# Nanobody substitutions at the surface of a NUDIX hydrolase

The starting design was a nanobody (VHH) that met its target, a NUDIX hydrolase from an Anaerolineae bacterium, with all three CDR loops and part of its framework. All structures and effects described here were computed, and none was confirmed by experiment.

Target sequence: MRQNAFPGYKKGNTPMLEPWTQLGSQDVFRNRWLHVTVDRFRLPNDQEYEYTTIRRDAAGVGVMLLDGENRLLLEREFRPPVAEVLYQIPGGLANGDEDPADCIRRELEEETGYVAGELRYLGTFFNNPASSNSQCLIYLCRDFKAGGTVHRDAAEFMTFDWHDLDWVKARVLDGTIRDRVVVCGLAYLWLAGEIR

Starting design: EVQLVESGGGLVQAGGSLRLFCAASGFDFRKSLMAWLRQAPGKRREWVALIVGPTSTLYAKSVKDRFTISRDNAKNTVSLQMNSLKPEDTAIYFCAKGDRLSSSNYASWGQGTQVTVSS

This is the structural model for those sequences.
Amino acid sequence: MRQNAFPGYKKGNTPMLEPWTQLGSQDVFRNRWLHVTVDRFRLPNDQEYEYTTIRRDAAGVGVMLLDGENRLLLEREFRPPVAEVLYQIPGGLANGDEDPADCIRRELEEETGYVAGELRYLGTFFNNPASSNSQCLIYLCRDFKAGGTVHRDAAEFMTFDWHDLDWVKARVLDGTIRDRVVVCGLAYLWLAGEIR
Amino acid sequence: EVQLVESGGGLVQAGGSLRLFCAASGFDFRKSLMAWLRQAPGKRREWVALIVGPTSTLYAKSVKDRFTISRDNAKNTVSLQMNSLKPEDTAIYFCAKGDRLSSSNYASWGQGTQVTVSS
């Protein structure tokens, strides 16, 4: 006996789960920060459909920096779109000029003065695939040293502090930490067996 | 034992196409970040493209929209389709393996396959 997927479906009208065929793309808005297209598709049922997409050619990169006591380095930074100071991990934007791992080494040194040695890839996720193709790569670094050169851009006002992981987990659960990259990074560390 | 064996290189005219293949063995291929790197004569090895999972891909600016990385988890292969080739794409191309549990940017890479693009 076959089980129906959802109560709202009519029998015999199961949606096809095929990739749509892109027929064209039109720029609607573009500046140095934002690129919006309206993409025209052929749906699996041969209907045409327009879909608005925020385009990112660059990927986010971030690093879960863990010290010898398994404390995590977090930054605090004001984010204008949400009007809050957020806890985040050190990170940057990989725009194709260099390997994403090299991008995060450079960004870490520029932001914190820590020089990363060994980096371990943890995972990649889509930031908001309902509206954007942007992705974020997360790395783990346990192998680092101080004494590098700090160089922050004019709009970078941030502080850094080490936090034990029990504190971090508690702040995720109570809503103090709501940045998706920290939450995903913790999940990857846990799933990879790097933390309990 | 991790093994990565590249193939498909050769001589091609500018504007032409080539497809590179990488046969992978000795590790959990499905879990691995896979990449293509290249090294032109007298230059440092540079990153070309990476793939995570079936569809999460990133490309160096110099190859974006001309190259397509893909993988076949059933065959443990990574491919690089190279279109609109330019003389500056001439290099030895390496298949490289990252890992969630391994060290450095890439844990291993193969012996490479030569691509030569003539004018």
């Amino acid at each position: 006996m076959r089980q129906n997927a959802f109560p709202g479906y009519k029998k015999g009208n199961t949606p096809m789960l095929e990739p749509w065929t892109q027929l064209g793309s039109q720029d609607v808005f573009r500046n140095r920060w934002l690129h919006v297209t309206v993409d025209r598709f052929r749906l699996p049922n041969d209907q045409e459909y327009e879909y608005t997409t925020i385009r990112r050619d660059a990927a986010g990169v971030g690093v879960m920096l863990l010290d010898g006591e398994n404390r995590l380095l977090l930054e605090r930074e004001f984010r204008p779109p949400v009007a809050e100071v957020l806890y985040q991990i050190p990170g940057g934007l990989a725009n194709g000029d260099e390997d994403p791992a090299d991008c995060i080494r450079r960004e870490l040194e520029e932001e914190t003065g820590y020089v990363a040695g060994e980096l371990r890839y943890l995972g990649t996720f889509f930031n908001n695939p309902a509206s954007s193709n942007s992705q974020c790569l997360i790395y783990l670094c346990r192998d680092f040293k101080a004494g590098g050169t700090v160089h922050r851009d004019a709009a970078e006002f941030m502080t850094f502090d080490w936090h034990d992981l029990d504190w971090v987990k508690a702040r995720v659960l109570d809503g103090t930490i709501r940045d998706r990259v920290v939450v995903c990074g913790l999940a990857y560390l846990w799933l990879a067996g790097e933390i309990r | 034992e991790v093994q990565l064996v590249e193939s498909g290189g050769g001589l091609v005219q500018a504007g032409g196409s080539l497809r590179l293949f990488c046969a992978a063995s000795g590790f959990d291929f499905r879990k691995s970040l896979m990449a293509w790197l290249r090294q032109a004569p007298g230059k440092r090895r540079e990153w070309v493209a990476l793939i995570v999972g079936p569809t999460s891909t990133l490309y160096a600016k110099s190859v974006k929209d001309r190259f397509t990385i893909s993988r076949d988890n059933a065959k443990n292969t990574v491919s690089l389709q190279m279109n609109s080739l330019k003389p500056e794409d001439t290099a030895i191309y390496f298949c490289a393996k990252g890992d969630r549990l391994s060290s450095s940017n890439y844990a291993s890479w193969g012996q490479g396959t030569q691509v030569t693009v003539s004018s």

Numbering is sequential along each chain and follows no antibody scheme. Binder Leu33 and Val52 lay against target Tyr121, Leu58 met target Ala59 and Leu137, and Ser56 and Thr57 hydrogen-bonded to target Gln135. Binder Trp47, Leu50, Lys61 and Tyr106 covered the target's acidic loop and the adjoining Pro100, while binder Asn105 bonded to the helix at target Asp102 and Arg105. Each round made one substitution in the parent, the best design up to that point.

## CDR3 beside the acidic loop and helix

Round 1 tested Y106N, replacing a tyrosine that lay against target Asp99 and hydrogen-bonded to it. Predicted binding was weaker. Asn106 held no steady contact, probably because it was too short to reach, and CDR2 lost contacts with target Tyr121, Gln135 and Leu137.

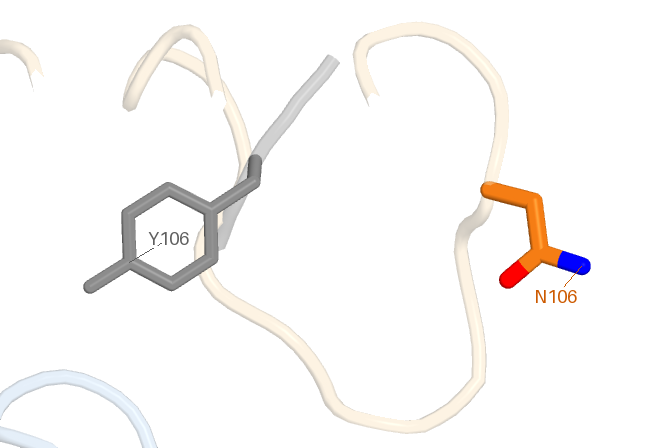
Y106N with the old binder laid onto the new pose, the old side chain gray and the new orange; target residues, blue in close-ups, are here too distant to be drawn. Throughout, dashed lines are the polar contacts of just the one model drawn; only those that persist from model to model count as bonds in the text.

In round 2, S102G replaced a serine with no stable target partner. Predicted affinity was essentially unchanged, and the parent was kept. Gly102 formed a backbone hydrogen bond with target Glu118, a benefit perhaps offset by glycine's flexibility.

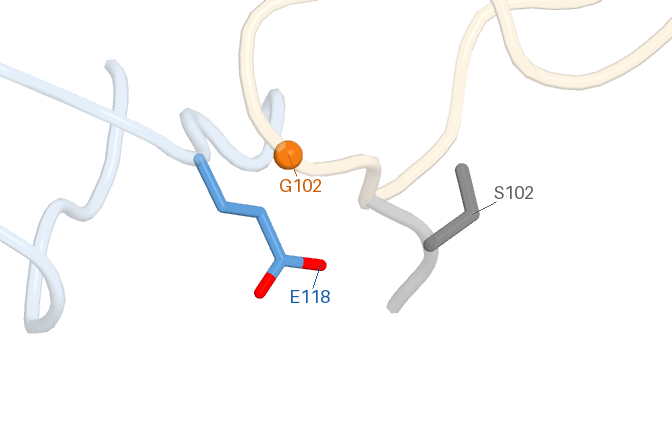
S102G beside target Glu118, with the old binder laid onto the new pose.

Round 3 introduced R100I where the arginine only grazed target Arg120. The result was a predicted gain, and this variant became the parent. Ile100 rested against target Ala101 and bonded backbone to backbone with Leu119. Binder Asp99 now lay near target Glu118 and Arg120, while binder Asn105 lost its hydrogen bonds to the helix. Exchanging a positive charge near a target arginine for a compact hydrophobic group may have helped the loop settle.

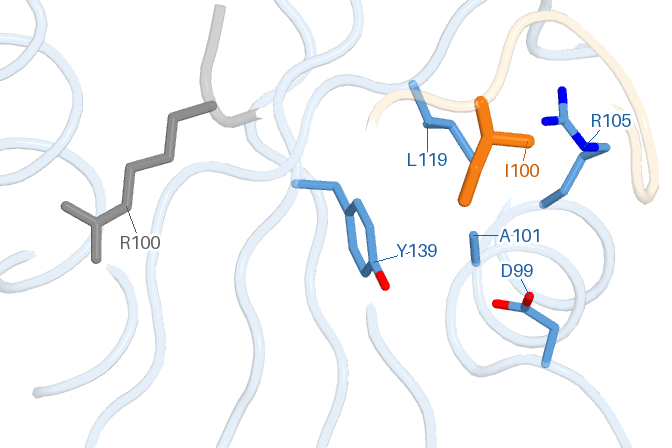
R100I near target Ala101, Arg105, Leu119 and Tyr139, with the old binder laid onto the new pose.

## CDR2 and CDR3 across the strands and loop

Round 4 made V52L in CDR2, where valine touched target Tyr121 and Thr124. Predicted affinity was lower. Leu52 kept Thr124 but traded Tyr121 for target Leu137, and CDR3 lost packing against target Ala101 and Arg120. The site apparently had little room for a longer side chain.

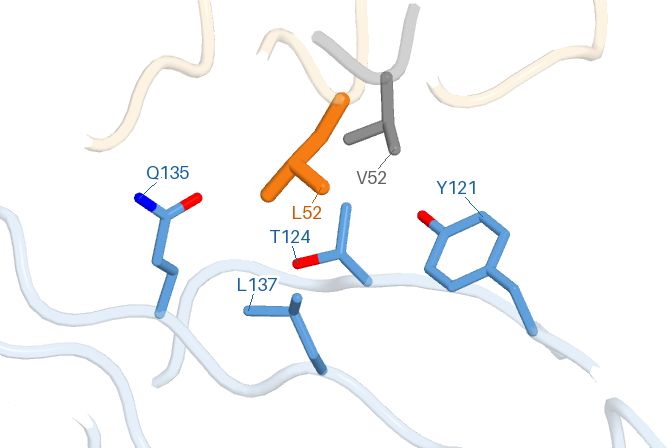
V52L among target Tyr121, Thr124, Gln135 and Leu137.

In round 5, Y106E replaced the tyrosine bonded to target Asp99. A large predicted loss followed. The variant could not be placed on the target with confidence, plausibly because the acidic loop repelled the new carboxylate.

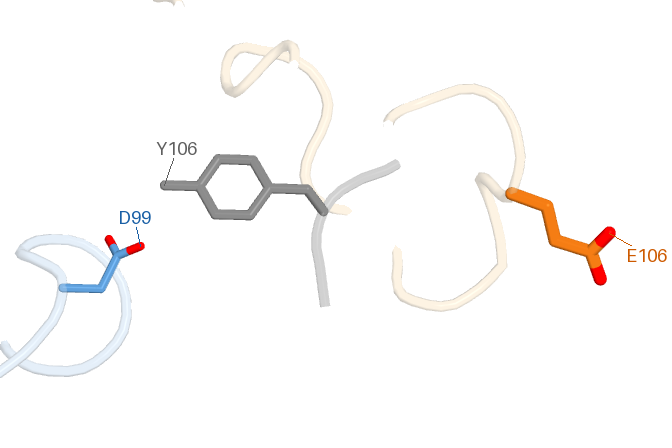
Y106E beside target Asp99, with the variant laid onto the earlier design's pose.

Round 6 applied G98Q to a CDR3 glycine that brushed target Tyr121. The substitution was expected to reduce affinity. Gln98 only skimmed target Tyr121 and Tyr139, and the binder shifted. Its Leu101 gained a backbone bond with Tyr121, but its Leu58 and Lys61 parted from target Leu137 and Asn95, respectively. The added bulk probably displaced the binder.

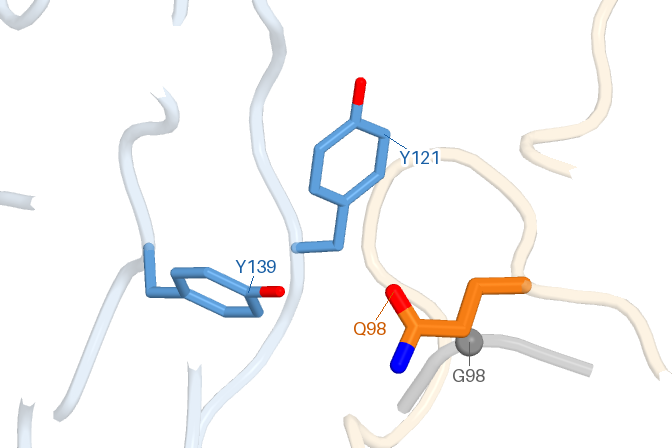
G98Q near target Tyr121 and Tyr139.

Round 7 tested D99W at binder Asp99, which touched target Arg120 and sat close to the like charge of target Glu118. Predicted binding was much weaker. No reliable pose emerged, so any clash from the large indole ring remained conjecture.

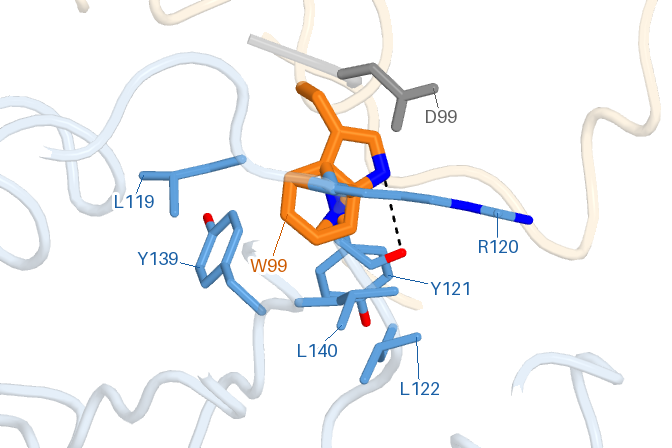
D99W near target Leu119, Arg120, Tyr121 and Tyr139.

In round 8, D99N neutralized the same aspartate beside target Glu118 and Arg120 while preserving its size. Predicted affinity was far lower. Asn99 had no lasting contact, binder Ile100 left target Ala101, and binder Ser104 lost its bonds to target Asp102, although binder Asn105 gained contacts. Bulk alone therefore could not explain this position's sensitivity; the carboxylate may have helped shape CDR3.

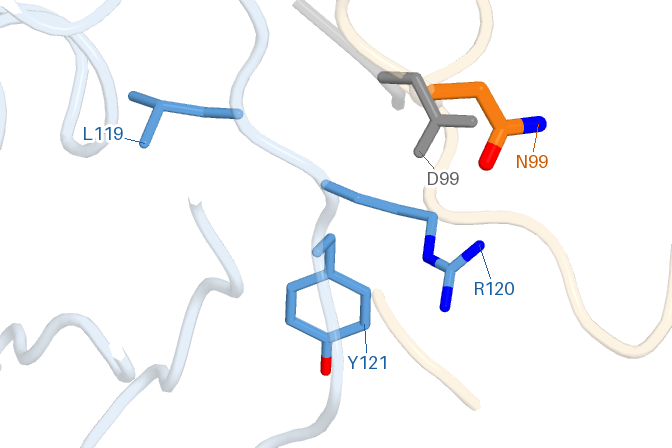
D99N beside target Leu119, Arg120 and Tyr121.

Round 9 introduced L101D at a leucine lying against target Glu118. This brought a predicted loss. Asp101 made a backbone hydrogen bond to target Arg105, and binder Ile100 gained packing on target Leu119 and Tyr139, but binder Asp99 lost target Arg120. Repulsion from Glu118 may have rearranged the loop.

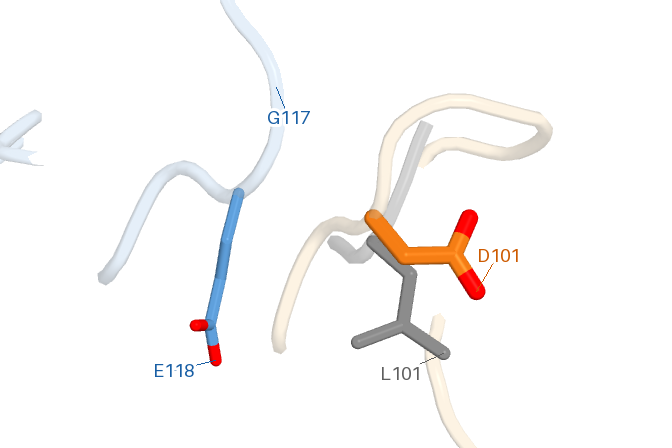
L101D next to target Gly117 and Glu118.

With Y106H, round 10 put a smaller polar ring in place of the tyrosine on target Asp99. Predicted binding was far weaker. His106 found no steady partner, and CDR3 gained a backbone bond to target Tyr121 while its Asp99 left target Arg120. Histidine probably lacked the reach of the tyrosine hydroxyl.

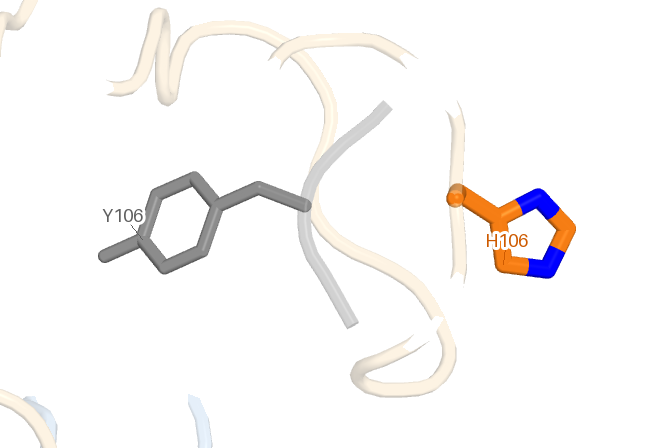
Y106H with the old binder laid onto the new pose and no target residue close enough to draw.

Round 11 made L58D in CDR2, where leucine nestled against target Ala59 and Leu137. The substitution was expected to reduce affinity sharply. The binder's position became uncertain, consistent with the cost of burying a charge against a hydrophobic patch.

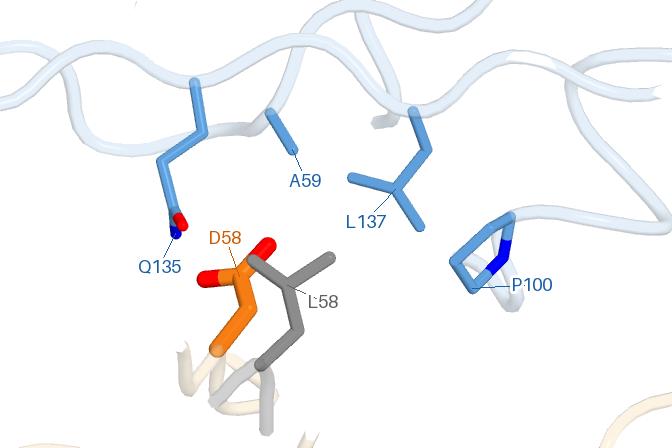
L58D among target Ala59, Pro100, Gln135 and Leu137.

In round 12, S56A removed the hydroxyl of a serine that, in this parent, only lightly touched target Phe126 and Gln135. Predicted affinity was lower. Ala56 grazed target Thr124 and Gln135, and binder Ser103 gained a hydrogen bond to target Asp102. These contacts did not explain the loss, though the serine's bond to Gln135 in the starting design suggested a role for the hydroxyl.

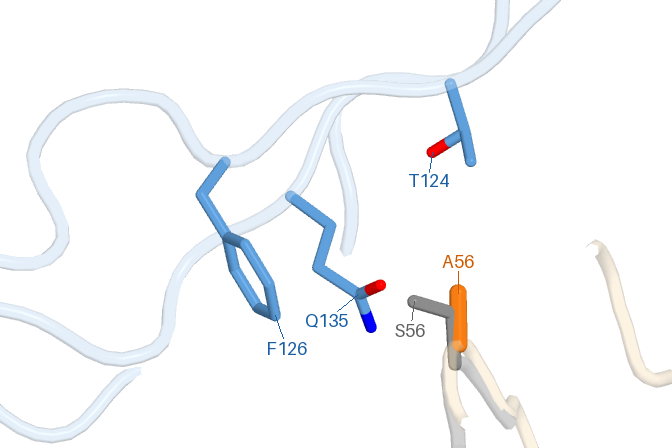
S56A near target Thr124, Phe126 and Gln135.

Round 13 tested Y106F, keeping the ring that lay on target Asp99 but deleting its hydroxyl. The predicted loss was large. Phe106 made no stable contact, and CDR3 lost packing on target Ala101 and Arg120. Together with the asparagine, glutamate and histidine variants, this suggested a need for a hydrogen-bond donor held at tyrosine's full length.

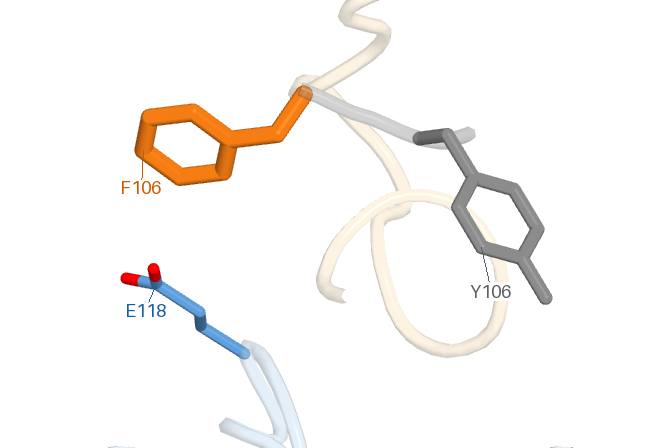
Y106F with target Glu118, the old binder laid onto the new pose.

## The CDR loops along target Glu118 to Thr124

Round 14 introduced L33P in CDR1, where leucine rested on target Tyr121. Predicted binding was stronger, and the substitution was carried forward with R100I. Pro33 still touched Tyr121, while binder Asp99 and Leu101 formed backbone-to-backbone bonds with target Tyr121 and Leu119, respectively. Binder Asp99 no longer sat near the charge of target Glu118, and binder Ile100 moved from target Ala101 to Glu118. The compact, rigid proline may have let CDR3 align with the target strand.

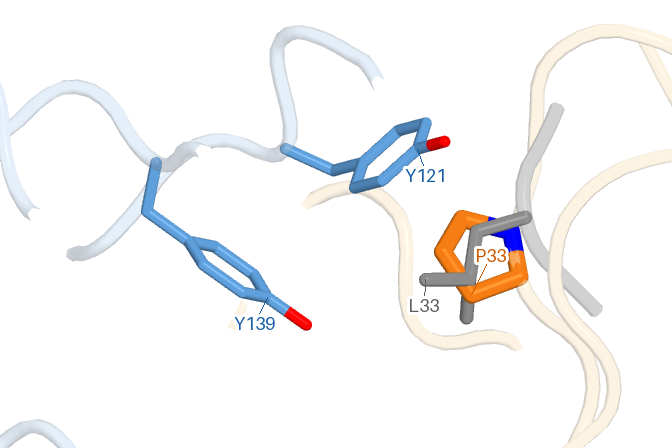
L33P beside target Tyr121 and Tyr139.

In round 15, S102R replaced a serine that by then had a backbone hydrogen bond to target Arg105. Predicted affinity stayed about level, so serine was retained. Arg102 kept that bond and added a salt bridge to target Glu118, perhaps worth no more than the cost of desolvating and ordering a long side chain.

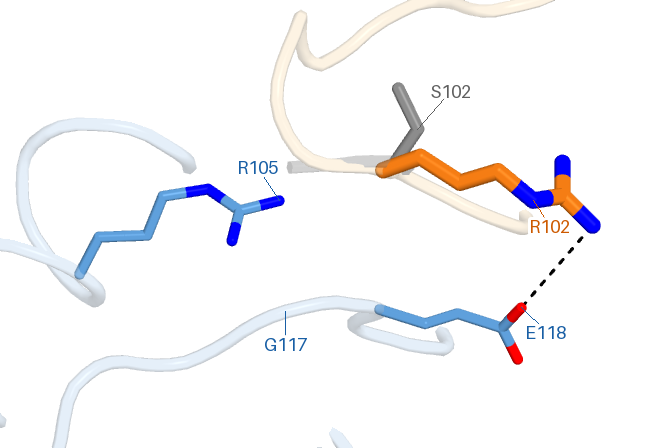
S102R near target Arg105, Gly117 and Glu118.

Round 16 made V52S at a valine then touching target Tyr121, Thr124 and Leu137. The substitution was expected to enhance affinity and entered the parent. Ser52 stayed against Tyr121 and hydrogen-bonded to Thr124. Given the earlier result with leucine, a small side chain able to pair with the threonine seemed to suit this site.

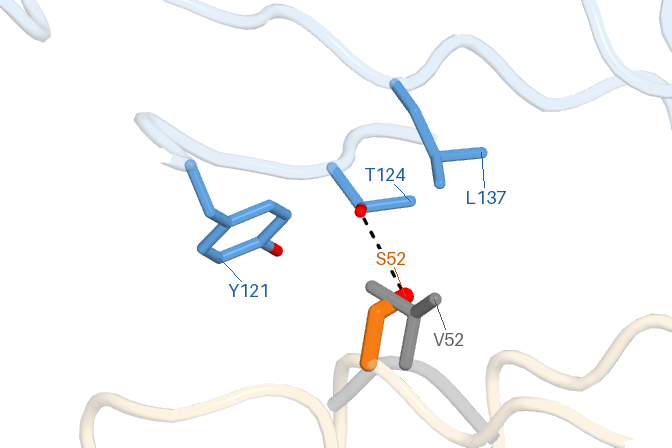
V52S among target Tyr121, Thr124 and Leu137.

Round 17 tested D99Y at the binder aspartate whose backbone now paired with target Tyr121. Predicted affinity was much lower, and the parent stood. No dependable pose was obtained. As with tryptophan and asparagine, the loss might have reflected a role for aspartate in loop shape, which the target contacts could not establish.

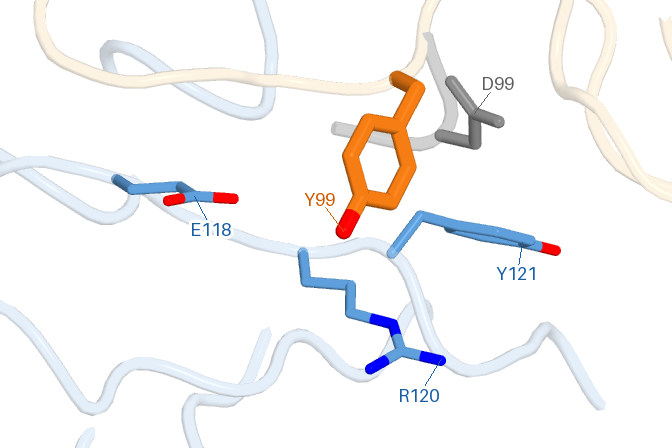
D99Y beside target Glu118, Arg120 and Tyr121.

## The whole interface

The best design combined L33P, V52S and R100I. Its interface was modelled with confidence, and its predicted binding was far stronger than that of the starting design.

Final design: EVQLVESGGGLVQAGGSLRLFCAASGFDFRKSPMAWLRQAPGKRREWVALISGPTSTLYAKSVKDRFTISRDNAKNTVSLQMNSLKPEDTAIYFCAKGDILSSSNYASWGQGTQVTVSS

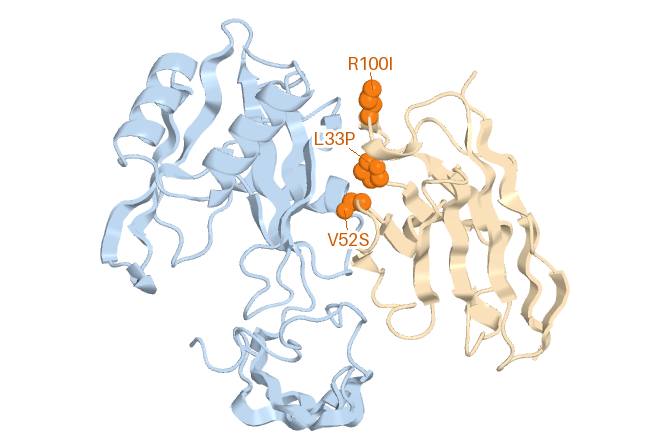
The final complex, with the target pale blue, the binder pale orange and the side chains that differ from the start as orange spheres.

The predictions favored a binder that paired its CDR3 backbone with target Leu119 and Tyr121 while also holding the acidic loop and helix. In CDR3, this meant glycine at 98, aspartate at 99, hydrophobic residues at 100 and 101, and tyrosine at 106 to reach target Asp99. Against the target strands, the preferred binder residues were proline at 33, small hydroxyl-bearing serines at 52 and 56, and a hydrophobic leucine at 58. Binder Trp47, Leu50 and Lys61 remained on the acidic loop and target Pro100, with Lys61 salt-bridged to target Asp97, but they were never varied.

The predictions disfavored added bulk at binder positions 52 and 98, acidic side chains at 58, 101 and 106, and every tested replacement of binder Asp99 or Tyr106, even conservative ones. Binder position 102 accepted glycine or arginine, but the extra contacts there brought no predicted gain.